Swaps in a minibinder against a bacterial RepL domain protein

The target was a bacterial protein containing a plasmid replication protein (RepL) domain. The site was a largely hydrophobic helical surface, with an arginine and a few polar side chains among its nonpolar residues.

Target sequence: MLDKEIFVEVPNEETGEIQQYLLTPAKKRKVYKGDWVMMFQEGLTHVAKLNLKGETLRVYMILLAKLDYENWLRVRQQDIADELNIKKQAVSRAIKELFEHGILVKGPKVGASNTYRLDPSFAFRGRDKNLEQVRKEVKHLKIIK

Starting minibinder, 75 residues: SKKELKKEALKIAKELVKEDGVENDPDLQKFFEDFEKGESFKTFVKKGMKLFDKYEKKGNKKVLVAIVILVQVAQ

Here is the predicted structure of the unmutated complex.
């Protein structure tokens, strides 16, 4: 019987007036879209500010192409090395640089395979409803590291 | 929204290539068209990496950033 209707008050971004919105249980949204857009804009240009090596940027783009749902990556460094026609040591250095800048985090092992996770502030593959949970999980992985 | 993010990313990418003086390069114009059409992500990344190699050799660093920005958002 709870809350067939949920109301929230939101400032109108154009006028500053407070407006009341009806929320359904399945379609809650953030009060201020600006925060969400700003997060992605900073991620978009953040890579440019880091002066990453060209080899690191190539590895980064390959990782984006292999990104699984919820930003998981189950990849072998040798496979990346083969695809880019570079040595595995170069891939390892590139991934280390991505770790150092917080773009990539180390995930748990699955059997003998390492996993990684991309910070969703840079790119996200998954359902929009899951983005916030993925952000929290990546933040937690950075702490445990 | 994703649509708004794609529009902003494309705007930034076009400004970067203009600052490097290569906004009229047909390879870059095609790449921007492919981004807007929503070409297969894996194919788009492959094309992006070829352009990255080309412009890295030329020293056009802002073009490289533009390519990475679009790849980040193209998914």
């Amino acid at each position: 019987m709870l809350d067939k209707e949920i109301f929230v008050e939101v400032p109108n971004e154009e006028t500053g007036e407070i407006q009341q919105y009806l929320l359904t249980p399945a379609k809650k949204r953030k009060v201020y879209k600006g925060d969400w857009v700003m997060m992605f804009q900073e991620g978009l240009t953040h890579v440019a500010k880091l002066n990453l090596k060209g080899e690191t940027l190539r590895v980064y783009m390959i990782l984006l192409a292999k990104l699984d749902y919820e930003n998981w990556l189950r990849v072998r460094q040798q496979d990346i090395a083969d695809e880019l026609n570079i040595k595995k040591q170069a891939v390892s250095r590139a991934i280390k640089e991505l770790f150092e800048h917080g773009i990539l985090v180390k995930g748990p092992k699955v059997g003998a395979s390492n996993t990684y996770r991309l910070d969703p502030s840079f790119a996200f593959r998954g359902r929009d409803k899951n983005l916030e949970q993925v952000r929290k999980e990546v933040k937690h992985l950075k702490i445990i590291k | 929204s994703k649509k708004e993010l794609k529009k902003e990313a494309l705007k930034i990418a076009k400004e970067l290539v203009k600052e490097d003086g290569v906004e009229n390069d047909p390879d870059l114009q095609k790449f921007f068209e492919d981004f807007e059409k929503g070409e297969s992500f894996k194919t788009f990344v492959k094309k992006g990496m070829k352009l990255f190699d080309k412009y890295e050799k030329k020293g056009n660093k802002k073009v490289l950033v533009a390519i990475v920005i679009l790849v980040q958002v193209a998914q």

None of these binders was made or assayed, and all structures and binding effects were computed. In the starting model, binder helix 1 lay against target F40, Q41 and L44, helix 3 covered the stretch from target G54 to A65, and helix 4 reached target L44, A48, Y60 and M61. Each round was compared with the parent sequence, the best design up to that point.

Round 1. The swap was V to A at position 73, in helix 4, where the valine rested against target L44. The predicted effect was positive, and the variant became the parent sequence. The alanine only grazed L44, but binder A9 now reached that leucine and binder L5 met target Q41, while binder Q75 moved from target R125 to L67. The smaller side chain may have let helix 1 settle closer.

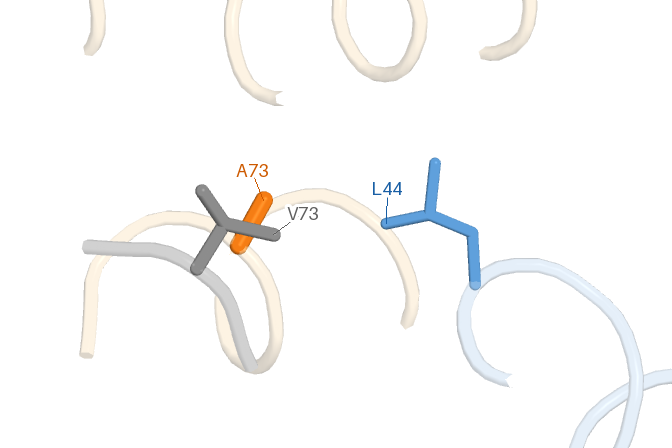
V to A at position 73 beside target L44, with the old side chain in gray, the new one in orange and the target in blue. Each close-up shows one of several predicted models, with close polar atoms joined by dashes; a bond that most other predictions lack is treated as absent in the text.

Round 2. Three swaps were combined: L to V at position 5, I to Q at 12 and Q to I at 72. The leucine had touched target F40 and Q41, the isoleucine target T45, and the glutamine had hydrogen-bonded to target Y60 and the L44 backbone. The set was predicted to be strongly deleterious, and no reliable pose emerged. Isoleucine cannot make those hydrogen bonds, but the helix 1 swaps could also have been responsible.

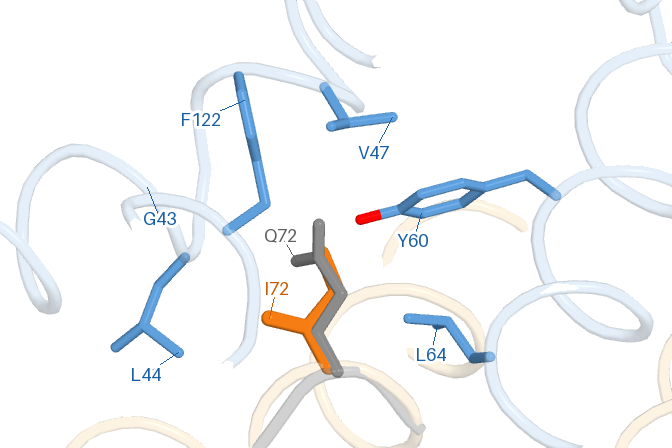
Q to I at position 72, overlaid on the parent's pose near target L44, Y60 and F122.

Round 3. The swaps were E to M at position 8, D to N at 53 and Q to K at 72. In the parent sequence, these residues respectively touched target L44, formed a salt bridge with target R58, and hydrogen-bonded to target Y60 and L44. The predicted effect was strongly negative, with the binder's placement uncertain. Losing the charge at 53 and disturbing the hydrogen bonds at 72 were both plausible causes, though neither was isolated.

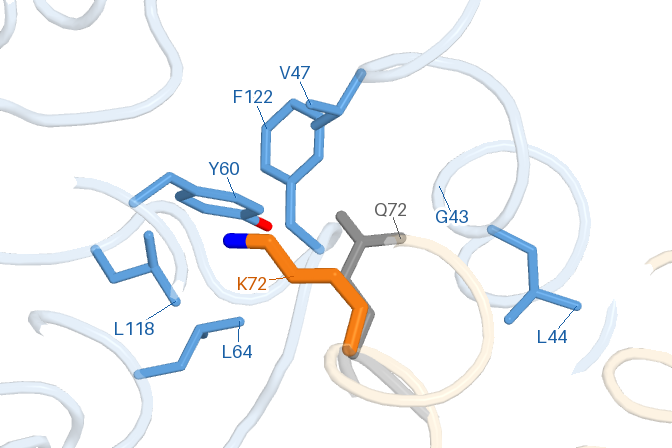
Q to K at position 72, overlaid on the parent's pose near target L44, Y60 and F122.

Round 4. This round brought E to Q at position 4, V to I at 65 and I to H at 69. The glutamate had no stable partner, while the valine lay against target A48 and the isoleucine against target L44. Together they were predicted to be very harmful, leaving no dependable complex. A polar ring may have suited the leucine surface poorly, or position 65 may have become crowded.

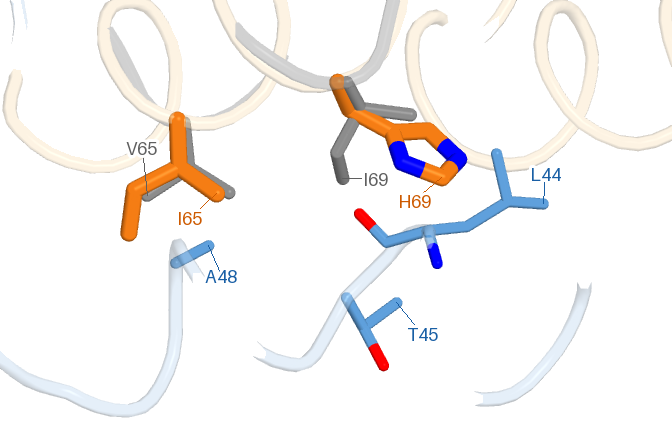
I to H at position 69 and V to I at 65, overlaid on the parent's pose beside target L44, T45 and A48.

Round 5. The swaps were E to A at position 4, V to A at loop position 22 and V to T at 65. Of the old residues, only V65 had a steady partner, target A48. The modelled interaction got stronger, and all three were carried forward. Binder T65 retained the A48 contact, A4 brushed target V37 and Q41, and A22 had no steady partner. Binder E8, I69 and Q72 gained packing against target Q41, V47 and L44 respectively, while binder V45 lost target M61. A small resettling of the helices seemed likely, but no single swap could be credited.

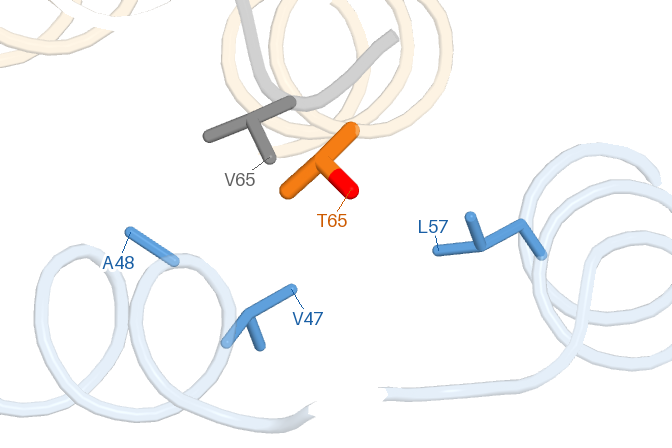
V to T at position 65 with target V47, A48 and L57.

Round 6. In helix 3, the swap was V to A at position 45, whose valine touched target A65. The predicted effect was large and negative, and the binder could not be placed with confidence. Alanine was probably too short to fill the space opposite another alanine.

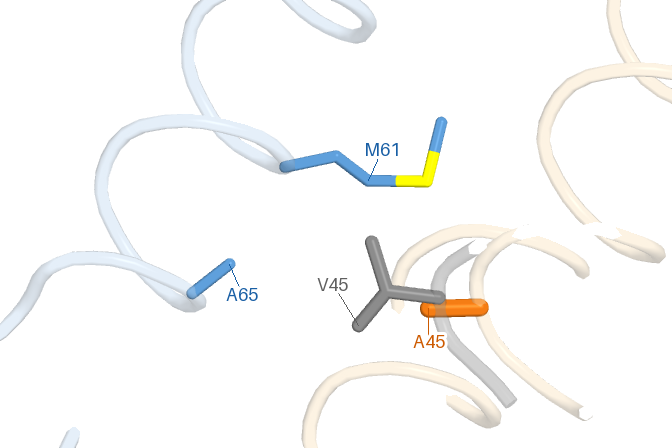
V to A at position 45 with target M61 and A65.

Round 7. The swap was L to A at position 5, where the leucine spanned target F40, Q41 and L44. The modelled interaction got much weaker. Alanine reached only F40; binder I69 also lost target V47 and A48, and binder Q72 no longer nestled against target L44. The leucine's reach apparently helped to seat helix 4 as well as helix 1.

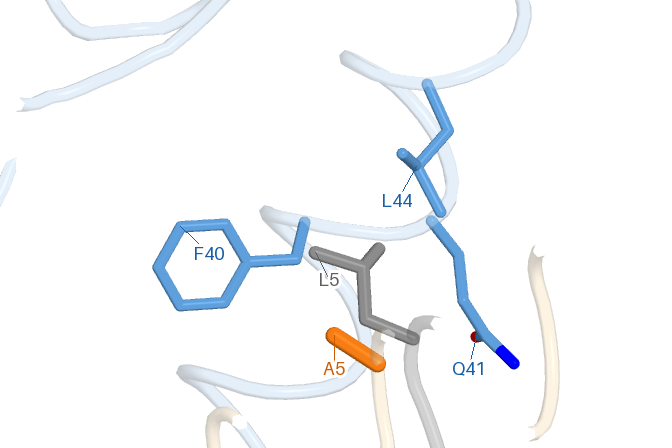
L to A at position 5 with target F40, Q41 and L44.

Round 8. Binder E56 formed a salt bridge with target R58, and the swap was E to D at that position. It was predicted to be strongly deleterious. The bridge survived, and binder V45 regained target M61 while binder I69 lost target V47. The shorter acid may have pulled the binder out of position, although these shifts hardly explained so large an effect.

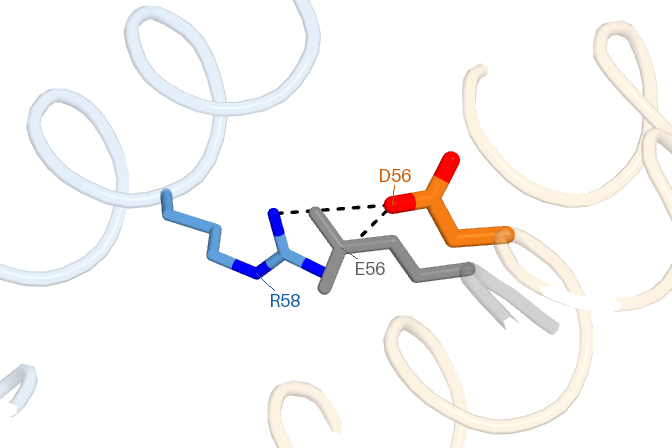
E to D at position 56 with target R58.

Round 9. The swap was F to G at position 52, whose ring covered target G54, L57, R58 and M61. This was predicted to be very harmful, and no credible pose remained. Glycine presumably left that hydrophobic patch uncovered, and may also have destabilized helix 3.

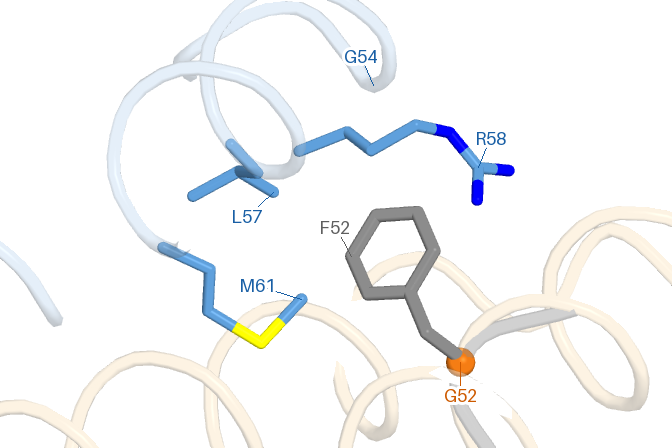
F to G at position 52, overlaid on the parent's pose with target G54, L57, R58 and M61.

Round 10. The swap was D to E at position 20, a helix 1 residue with no lasting target contact. The predicted effect was strongly negative. Glutamate found no partner either, so the contacts offered no explanation.

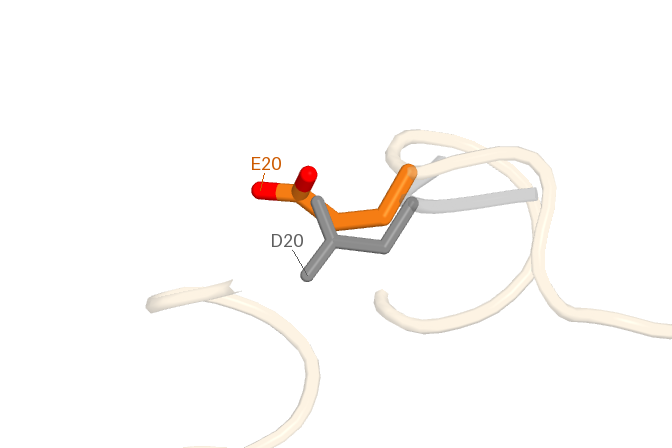
D to E at position 20, with no target residue close enough to be drawn.

Round 11. In helix 4, the swap was L to I at position 64, where the leucine just grazed target L57. The modelled interaction weakened greatly. Isoleucine made no steady contact, binder E8 lost target Q41, and binder I69 lost target V47 and A48. Branching close to the backbone may have disturbed the seating of the helix.

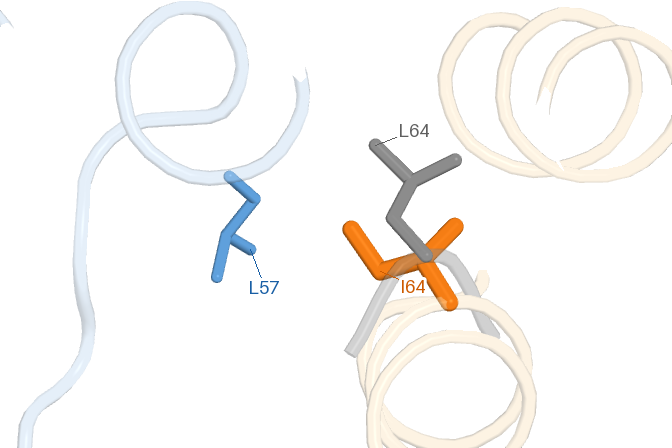
L to I at position 64 with target L57.

Round 12. The swap was F to Q at position 52, again replacing the ring that lay across target G54, L57, R58 and M61. It was predicted to be highly deleterious, with no trustworthy pose. Because glutamine favors helices, this suggested that the loss of the broad nonpolar ring mattered both here and with glycine.

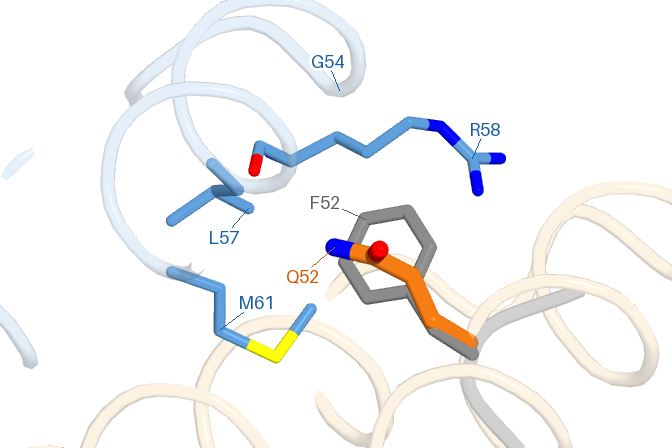
F to Q at position 52, overlaid on the parent's pose with target G54, L57, R58 and M61.

Round 13. The swaps were S to D at position 1, E to S at 8 and I to F at 69. The serine had brushed target V37, the glutamate touched target Q41, and the isoleucine sat among target L44, V47 and A48. The predicted effect was strongly negative, and the binding mode became uncertain. A ring at 69 may have fitted poorly, as suspected for histidine, but both were tried only alongside other swaps.

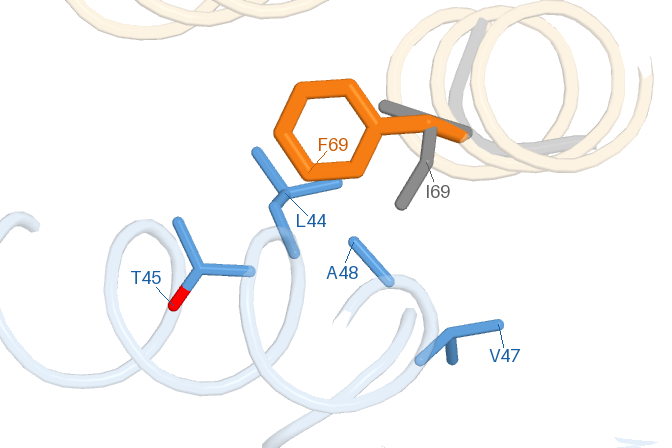
I to F at position 69 with target L44, T45, V47 and A48.

Round 14. The swap was T to F at position 65, opposite target A48. It was predicted to be very harmful. Phenylalanine still touched A48, but binder I69 lost target V47 and A48, and binder Q72 traded packing against target L44 for a hydrogen bond to its backbone. The bulky ring probably propped helix 4 away from the surface.

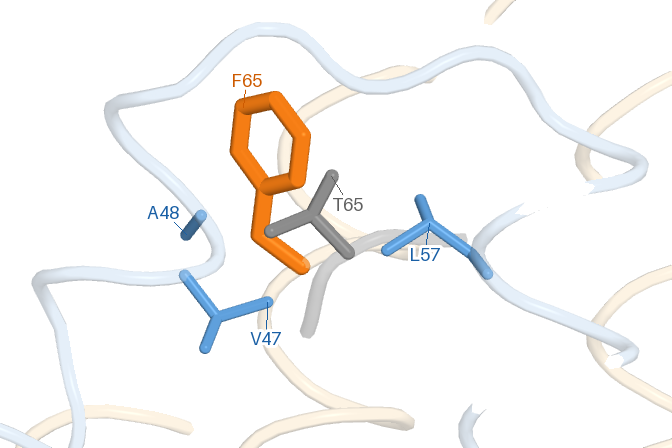
T to F at position 65 with target V47, A48 and L57.

Round 15. The swap was V to F at position 68, where the valine fitted among target L57, Y60 and M61. The modelled interaction got far weaker, and no well-defined pose was found. This recess was probably too tight for an aromatic ring.

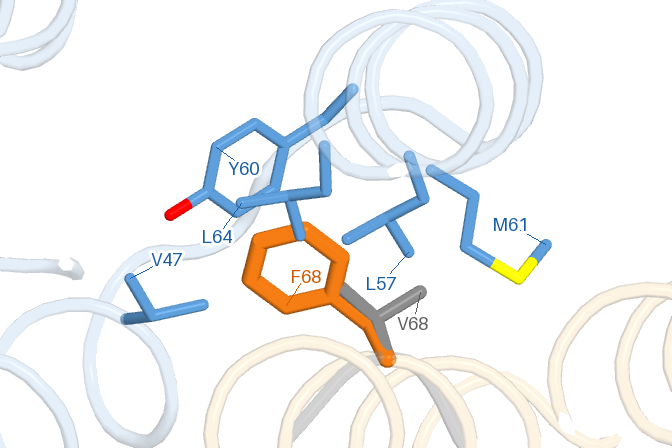
V to F at position 68, overlaid on the parent's pose with target L57, Y60 and M61.

Round 16. The swap was E to K at position 8, where the glutamate lay against target Q41. It was predicted to be beneficial and was kept. Lysine preserved that contact, while binder A73 took over from binder A9 against target L44. No new salt bridge appeared, and the contacts did not clearly explain the gain.

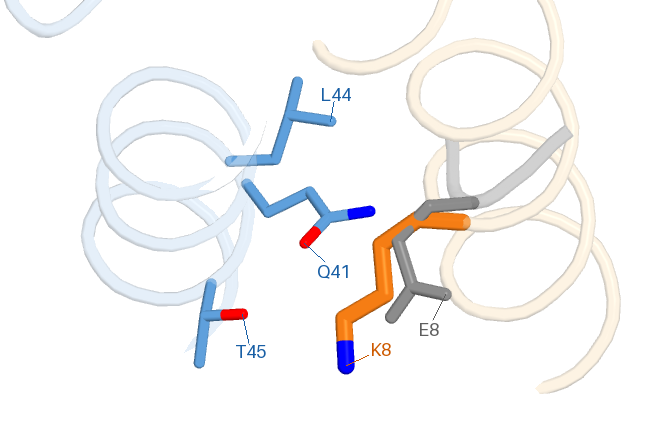
E to K at position 8 with target Q41, L44 and T45.

The best design came from round 16 and carried A4, K8, A22, T65 and A73. Its modelled interaction was much stronger than that of the starting design, and its interface was predicted with confidence.

Final sequence: SKKALKKKALKIAKELVKEDGAENDPDLQKFFEDFEKGESFKTFVKKGMKLFDKYEKKGNKKVLTAIVILVQAAQ

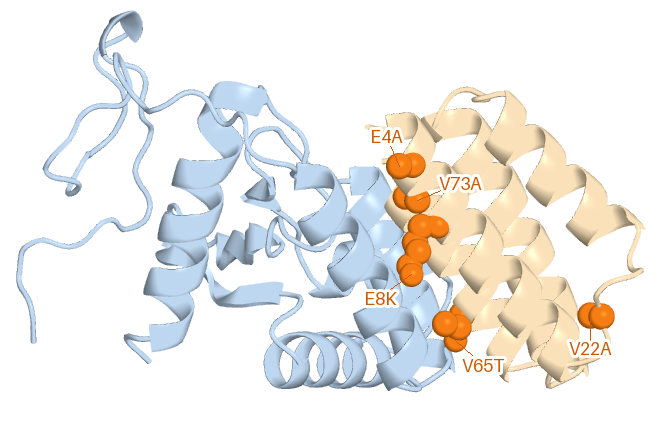
The final complex, with the target in pale blue, the binder in pale orange and the side chains that differ from the start as orange spheres.

The predictions favored closely fitted nonpolar side chains on this target. Single swaps supported binder L5 against target F40, Q41 and L44, the F52 ring over target L57, R58 and M61, and the compact V68 among target L57, Y60 and M61. They also favored a small alanine at binder position 73 and lysine over glutamate at 8. Binder F41, M49, I69 and V71 completed the hydrophobic face, though none was varied alone. At the polar contacts, the best model retained binder D53 and E56 paired with target R58, and binder Q72 hydrogen-bonded to target Y60 and the F122 backbone.

The predictions disfavored trimming binder positions 5, 45 or 52, putting a polar residue at 52, and adding aromatic bulk at 65 or 68. Even conservative swaps at 20, 56 and 64 carried large predicted costs, so neither chemical similarity nor a lack of target contact made a swap safe.